# Fitting a nanobody to a charged helical surface

How does a binder grip a surface that water already suits so well? This site on a putative pterin-4-alpha-carbinolamine dehydratase is mostly helical, with charged and polar side chains scattered among alanines, valines and leucines. Burying the nonpolar parts generally pays, but every polar group stripped of water needs a new partner.

Target sequence: MSAALISKDDLEVGLAQLPAWQSSGEPGVAAGASITRKVDAPSFLAGIGWVRRIAEVAEDADHHPDIDIRWRSLTFTLSTHSAGGLTRNDLDLAARIDEIVAG

Starting nanobody (VHH): QLQLQESGPGLVKPSETLSLTCTVSGGSSGPLGIFDSWIRQPPGKGLEWIGHIFSSGSTQYNPSLKNRVTISVDTSKNQFSLKLSSVTAADTAVYYCARSILYSPDGVSRGQGTLVTVSS

Folding the sequences together gives this model.
Amino acid sequence: MSAALISKDDLEVGLAQLPAWQSSGEPGVAAGASITRKVDAPSFLAGIGWVRRIAEVAEDADHHPDIDIRWRSLTFTLSTHSAGGLTRNDLDLAARIDEIVAG
Amino acid sequence: QLQLQESGPGLVKPSETLSLTCTVSGGSSGPLGIFDSWIRQPPGKGLEWIGHIFSSGSTQYNPSLKNRVTISVDTSKNQFSLKLSSVTAADTAVYYCARSILYSPDGVSRGQGTLVTVSS
């Protein structure tokens, strides 16, 4: 069984731990929402290196971000389509992305 | 079942260092890496991120606080700590420790919070 939509209180605390990520939804609302982070890599190749490592983590978790690459500007978007919004898998993967891009 | 418990003094004098410890029991690293966090909620305000310590040992701090924050871990005791130097009344808040969402079946794993008052 896939993860369920994250509760209001847990979403608030979870997003507080992910200050670089923005939610598309109303505060505390996981249904229909996604989270997005935009980050600039120090070079195009560094950004591609980040994407490769993020892809490995995503494959291991069987949960994948949408990735938009504009030269060295990377935008990651996470949502759980099968649940119709944000689940713990989205926030967990966001935390891993933060670790990878922080070095 | 993961449990986090904040401990430390509830009253700190201005200009001194706020020091808190989070003790983690029942935790595991799981299949993905984890990070441990400190967050706080000043009276009447929203949650404010203080910083992370990643499983690698790397730290990341809120830029508005980075010159005053140190987060450290003692893996042998399953503890991680916060030191916030040179406190003022603005640092009065409920302080929470938290661990990566990966290890909570229903959401974010965090402590119950501890009020720290900065007052003479």

All structures and binding changes here were predicted by computation, not observed in an experiment. Numbering runs sequentially along each chain rather than by an antibody scheme. Each mutant was made from and compared with the working design, meaning the best nanobody up to that point.

## 1. Phe54Asn + Ser104Arg + Gly107Lys

For Phe54Asn + Ser104Arg + Gly107Lys, predicted binding to the target was lower. The changes removed an aromatic ring from CDR2, the second binding loop, and added two positive charges to CDR3. Neither the start nor this mutant could be placed reliably on the target, so contacts offered no explanation.

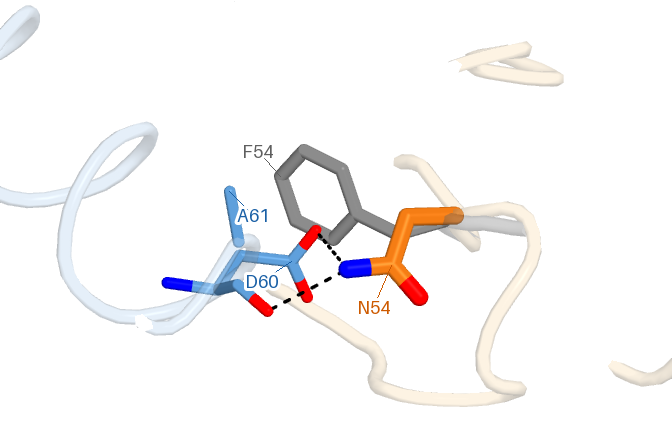
Phe54Asn near target Asp60 and Ala61, with the old binder laid onto the new pose, the old side chain gray, the new one orange and target residues blue. The close-ups each come from a single predicted structure, whose polar contacts are dashed; some don't hold up in repeat predictions, and the text doesn't count them.

## 2. Pro105Asp

With Pro105Asp, the modelled affinity stayed about where it was. A rigid CDR3 proline gave way to a more flexible, acidic residue, but the binding geometry remained uncertain and the start was kept.

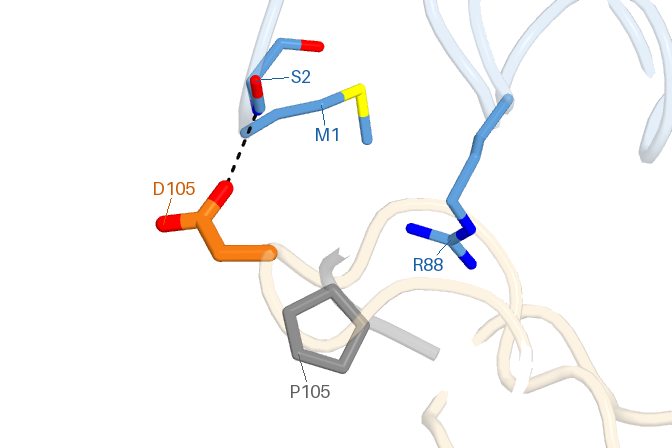
Pro105Asp with target Met1, Ser2 and Arg88.

## 3. Leu102Tyr + Pro105Trp + Gly107His

The complex with the Leu102Tyr + Pro105Trp + Gly107His mutant was predicted to be less tight than that of the working design. Three bulky rings entered CDR3 together, and without a dependable pose none could be singled out.

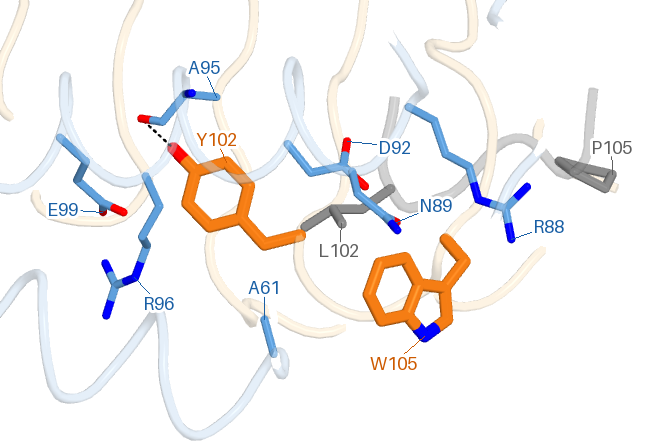
Pro105Trp and Leu102Tyr near target Arg88, Asp92 and Arg96, with the old binder overlaid on the new pose.

## 4. Phe35Ala + Ile101Val + Asp106Glu

Taken as a set, Phe35Ala + Ile101Val + Asp106Glu appeared to disfavor binding in the model. A CDR1 ring shrank to a methyl group, while one CDR3 side chain lost a carbon and another gained one. The docking stayed unresolved, as did the cause.

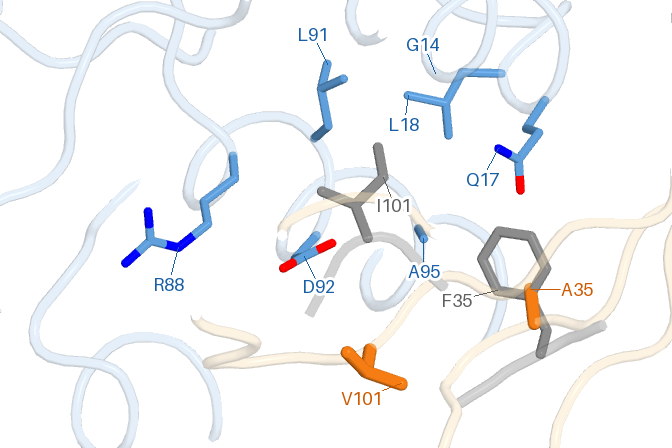
Phe35Ala and Ile101Val with target Gln17, Leu18, Arg88 and Leu91.

## 5. Phe54Arg

The Phe54Arg mutant probably bound worse, going by the prediction. There were no trustworthy contacts to inspect, but this single change suggested that the CDR2 position suited an aromatic ring better than a flexible cation.

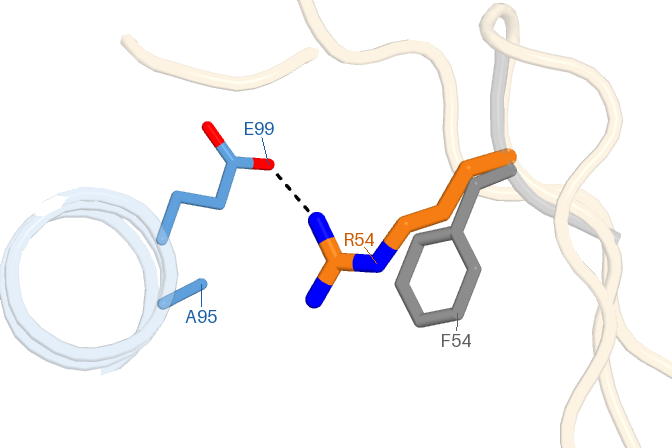
Phe54Arg beside target Ala95 and Glu99, with the old binder superimposed on the new pose.

## 6. Leu102Lys

Leu102Lys behaved as a compromised binder in the calculation. Putting a charge on this hydrophobic CDR3 position may have made it costlier to bury, though the pose was too uncertain to tell.

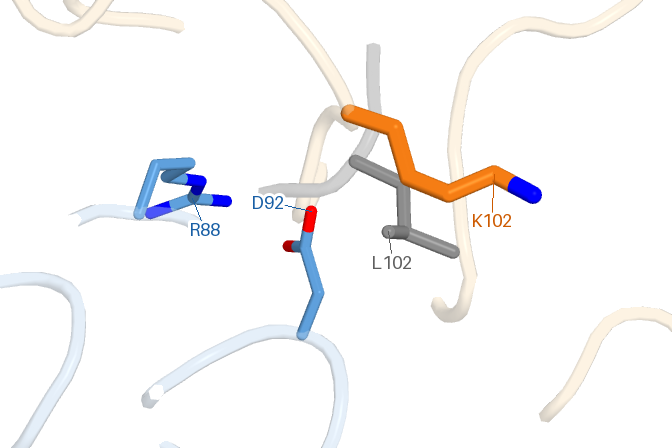
Leu102Lys with target Arg88 and Asp92.

## 7. Phe35Lys

For Phe35Lys, computed binding was roughly steady, again without a settled pose. That such different side chains fared alike suggested the CDR1 phenylalanine was contributing little. The start remained the working design.

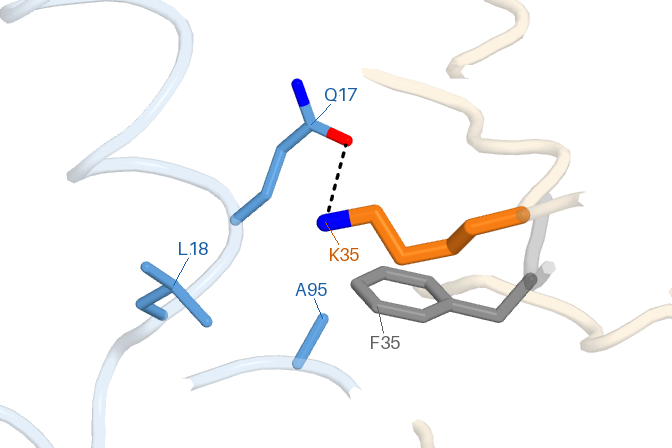
Phe35Lys with target Gln17, Leu18 and Ala95.

## 8. Leu32Val + Phe35Leu + Ile101Val

With Leu32Val + Phe35Leu + Ile101Val, predicted affinity rose sharply, and this became the working design. A well-defined pose emerged: binder Leu35 in CDR1 rested against target Gln17, and the backbone of Val101 in CDR3 hydrogen-bonded to target Arg88. Binder Val32 made no consistent contact.

All three side chains became smaller while staying hydrophobic, which may have let the loops settle against the helices. No single change could be credited, and Ile101Val had also been part of the unfavorable fourth mutant.

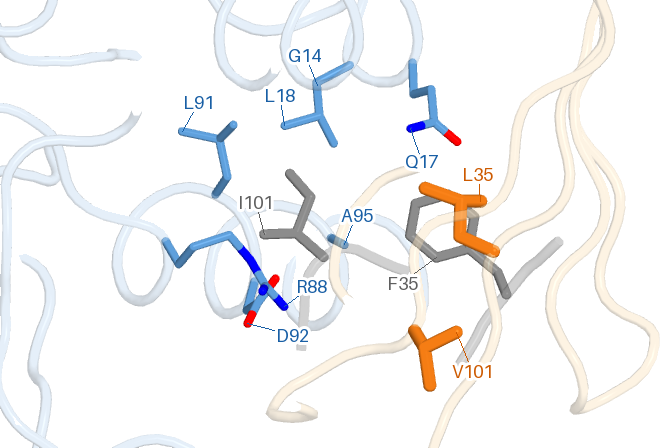
Phe35Leu and Ile101Val with target Gln17, Leu18, Arg88 and Asp92.

## 9. Gln60Val

The Gln60Val complex was modelled as far less tight than the working design's. In CDR2, glutamine had packed against target Ala102, which valine only grazed. The shorter, branched side chain probably lacked the reach, whatever it offered in hydrophobicity.

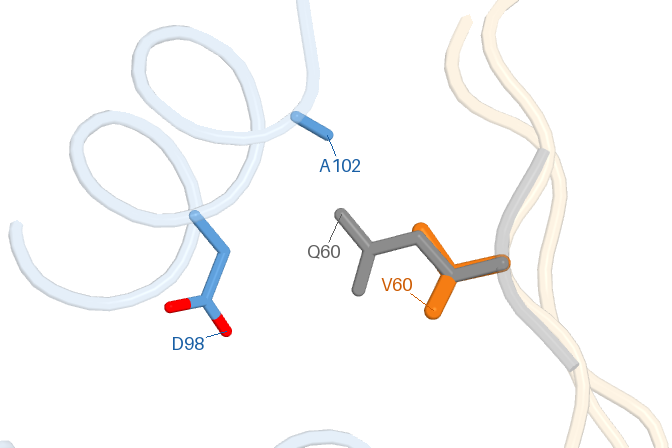
Gln60Val with target Asp98 and Ala102.

## 10. Ser100Leu

Taken on its own, Ser100Leu appeared to favor binding in the prediction, and it was carried forward. The CDR3 serine had hydrogen-bonded to target Gln17. Leucine gave that up for light contact with target Gln17, Arg88, Leu91, Asp92 and Ala95, while binder Val108 gained packing against target Asp10. Filling the space between those residues was plausibly worth more than the hydrogen bond.

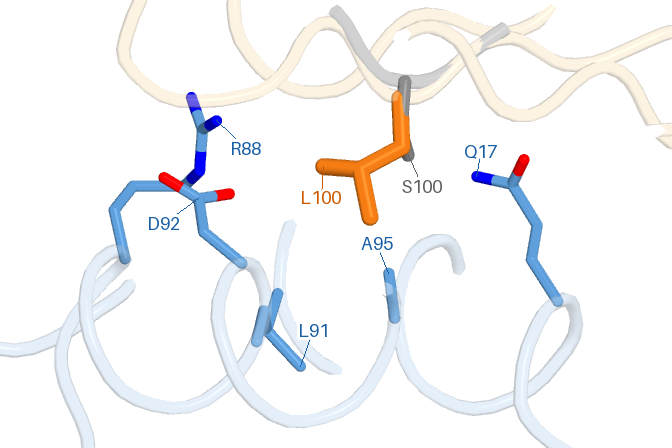
Ser100Leu among target Gln17, Arg88, Leu91, Asp92 and Ala95.

## 11. Arg99Asn

The Arg99Asn mutant probably bound worse, according to the model. Both residues merely brushed target Gln17, but elsewhere the hydrogen bonds from binder Ser56 to target Glu99, and from the binder's Val101 and Tyr103 backbones to target Arg88 and Asp92, disappeared. New packing by binder Ile34 and Leu47 evidently did not compensate. The arginine may have supported the shape of CDR3.

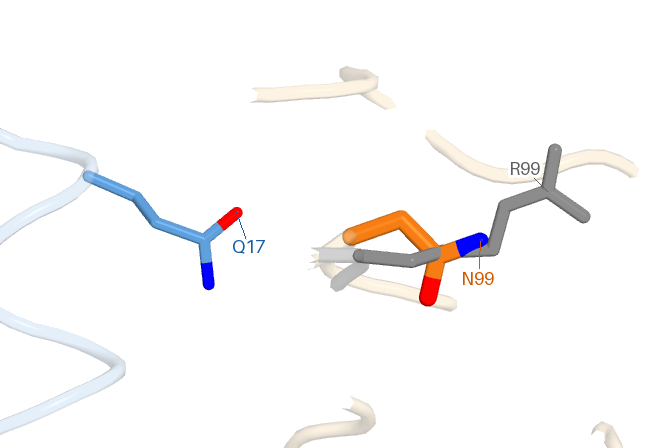
Arg99Asn beside target Gln17.

## 12. Ser109Thr

Ser109Thr behaved as a weaker binder in the prediction. This CDR3 position lost its faint contact with target Val13. The hydrogen bond to target Glu99 moved from binder Ser56 to Ser55, and binder Leu47 gained packing against target Ala16. These small shifts did not clearly explain the loss.

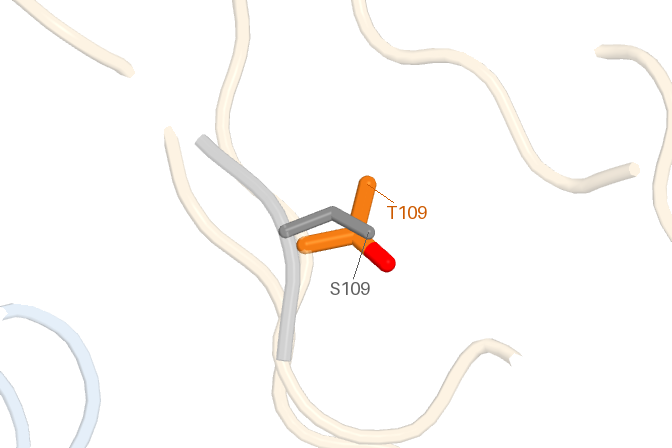
Ser109Thr, with no target residue near enough to draw.

## 13. Phe54Arg + Arg99Gln + Gly107Tyr

For Phe54Arg + Arg99Gln + Gly107Tyr, expected binding was lower. Binder Arg54 kept the ring's contact with target Glu99 but lost Asp98, and formed a salt bridge with neither. The binder's Gln99 backbone gained a hydrogen bond to target Gln17, and its Tyr107 leaned on target Arg88, which glycine had scarcely reached.

Despite extra packing elsewhere, binder His52, Ser56 and Val101 lost their hydrogen bonds to the target. The result agreed with Phe54Arg alone, although any of the changes could have contributed.

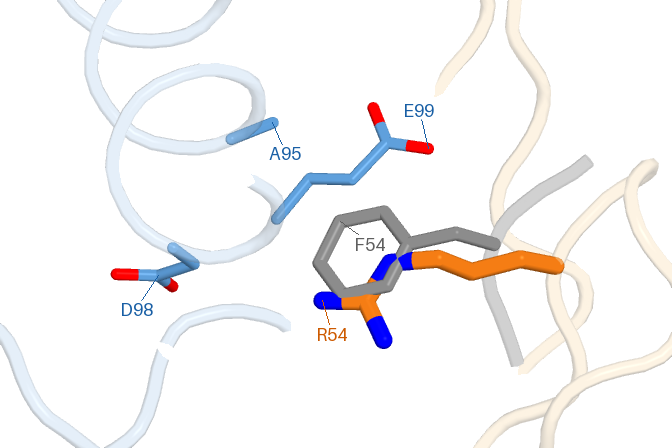
Phe54Arg with target Ala95, Asp98 and Glu99.

## 14. Gly33Ile

With Gly33Ile, computed affinity rose, and the change joined the working design. The CDR1 glycine had made no lasting contact, whereas isoleucine lay against target Arg96. Binder Leu100 also packed against target Leu91, while binder Phe54 lost target Asp98. Arginine carries a hydrocarbon stem beneath its charge, which likely made it a reasonable partner for isoleucine.

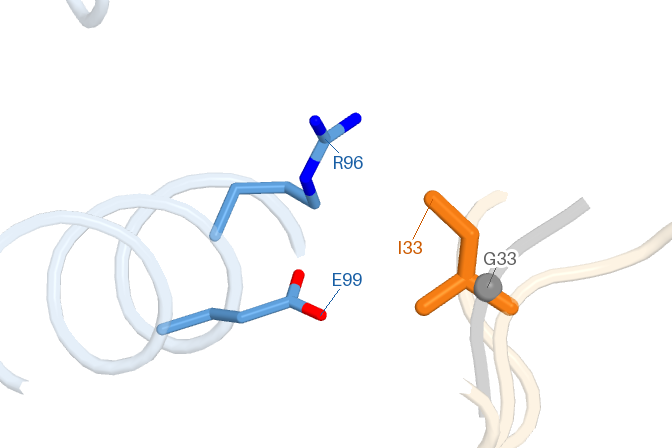
Gly33Ile with target Arg96 and Glu99.

## 15. Ser37Leu + Phe54Leu + Ser104Asp

The Ser37Leu + Phe54Leu + Ser104Asp complex was predicted to hold far less tightly than the working design's, and it no longer had a reliable pose. Previously, binder Ser37 had packed against and hydrogen-bonded to target Gln17, binder Phe54 had covered target Ala95 and Glu99, and the binder's Ser104 backbone had bonded to target Arg88. Leucine at 37 had no hydroxyl and may have crowded the glutamine, but the three effects could not be separated.

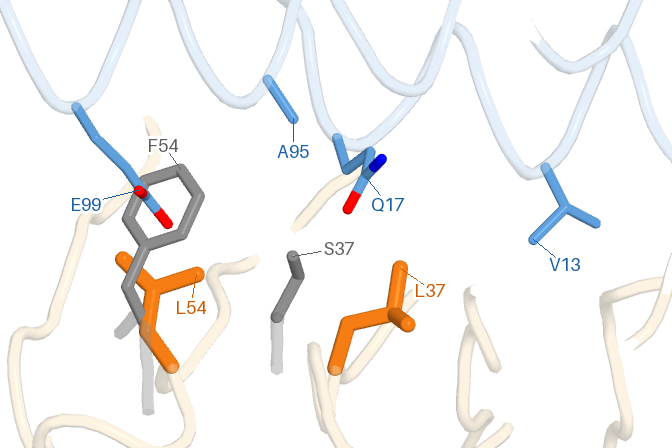
Phe54Leu and Ser37Leu with target Val13, Gln17, Ala95 and Glu99.

## 16. Leu102Asp

On its own, Leu102Asp appeared to disfavor modelled binding strongly. Leucine had lain across target Asp92, Ala95 and Arg96. Aspartate formed a salt bridge with that arginine but sat near the like charge of Asp92. Binder Ile33, Phe54 and Ser56 each lost a contact, although Ile34 gained packing.

Repulsion probably contributed. Since lysine had also fared worse here in the starting design, the broader inference was that this position needed nonpolar packing rather than either charge.

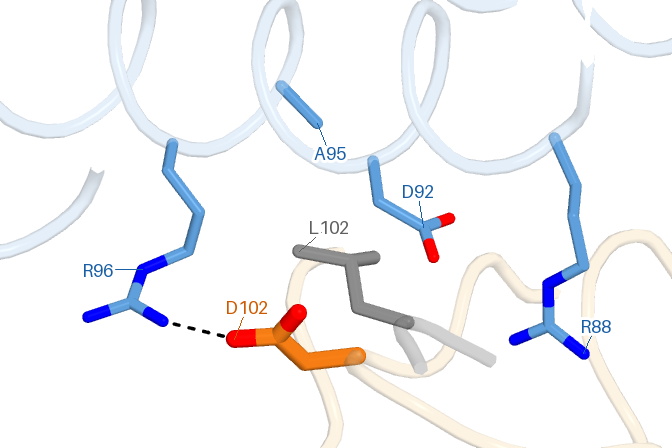
Leu102Asp with target Arg88, Asp92, Ala95 and Arg96.

## 17. Leu35Ser

The Leu35Ser mutant probably bound far worse, as computed. Leucine had lightly touched target Gln17, Leu18 and Ala95, and serine kept none of these contacts. Despite some new packing elsewhere, binder His52 lost its hydrogen bond to the target's Gln17 backbone, and binder Ile33 and Phe54 lost packing against target Arg96 and Ala95, respectively. The leucine may have been a hydrophobic spacer that positioned its neighbors.

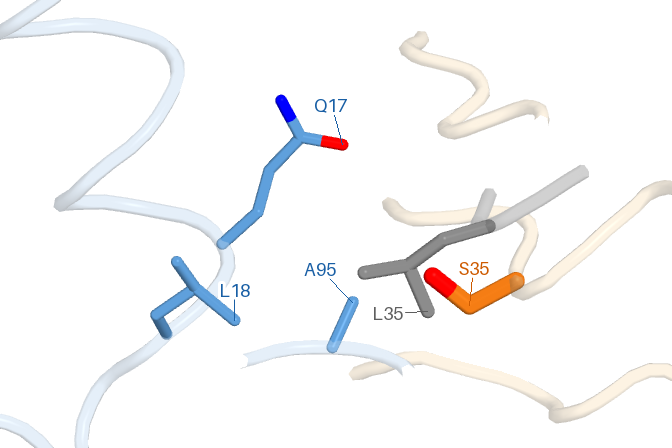
Leu35Ser with target Gln17, Leu18 and Ala95.

## What this target wants from a binder

The best design was mutant 14, carrying Leu32Val + Gly33Ile + Phe35Leu + Ser100Leu + Ile101Val. It had a confidently modelled interface and was predicted to bind far better than the start.

Final sequence: QLQLQESGPGLVKPSETLSLTCTVSGGSSGPVIILDSWIRQPPGKGLEWIGHIFSSGSTQYNPSLKNRVTISVDTSKNQFSLKLSSVTAADTAVYYCARLVLYSPDGVSRGQGTLVTVSS

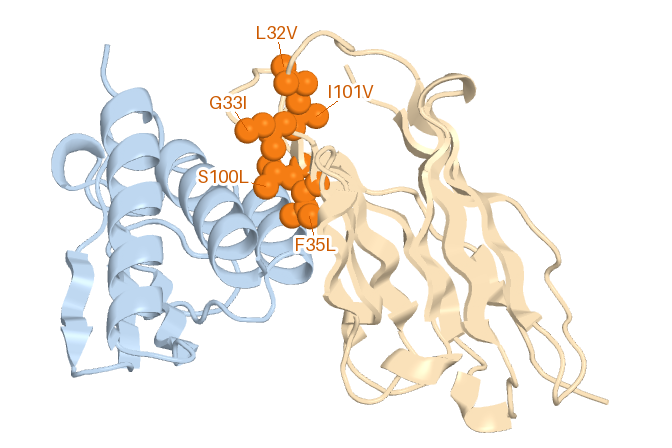
The whole final complex, with the target pale blue, the binder pale orange and side chains that differ from the start as orange spheres.

The predictions favored medium-sized aliphatic side chains at binder positions 33, 35, 100 and 102, facing target Gln17 and the helix from Leu91 to Arg96. In CDR2 they favored an aromatic ring at 54 and the reach of glutamine at 60. Hydrogen bonds surrounded this packing: binder Ser37 and His52 held target Gln17, binder Ser56 met target Glu99, and the CDR3 backbone at 101, 103 and 104 engaged target Arg88 and Asp92.

The predictions argued against a charge at binder 102, arginine at 54, and cutting back Leu35 or Gln60. They also favored keeping binder Arg99 and Ser109, light as their contacts were. For all its charges, this surface was best matched in the model by close nonpolar packing and hydrogen bonds from neutral groups.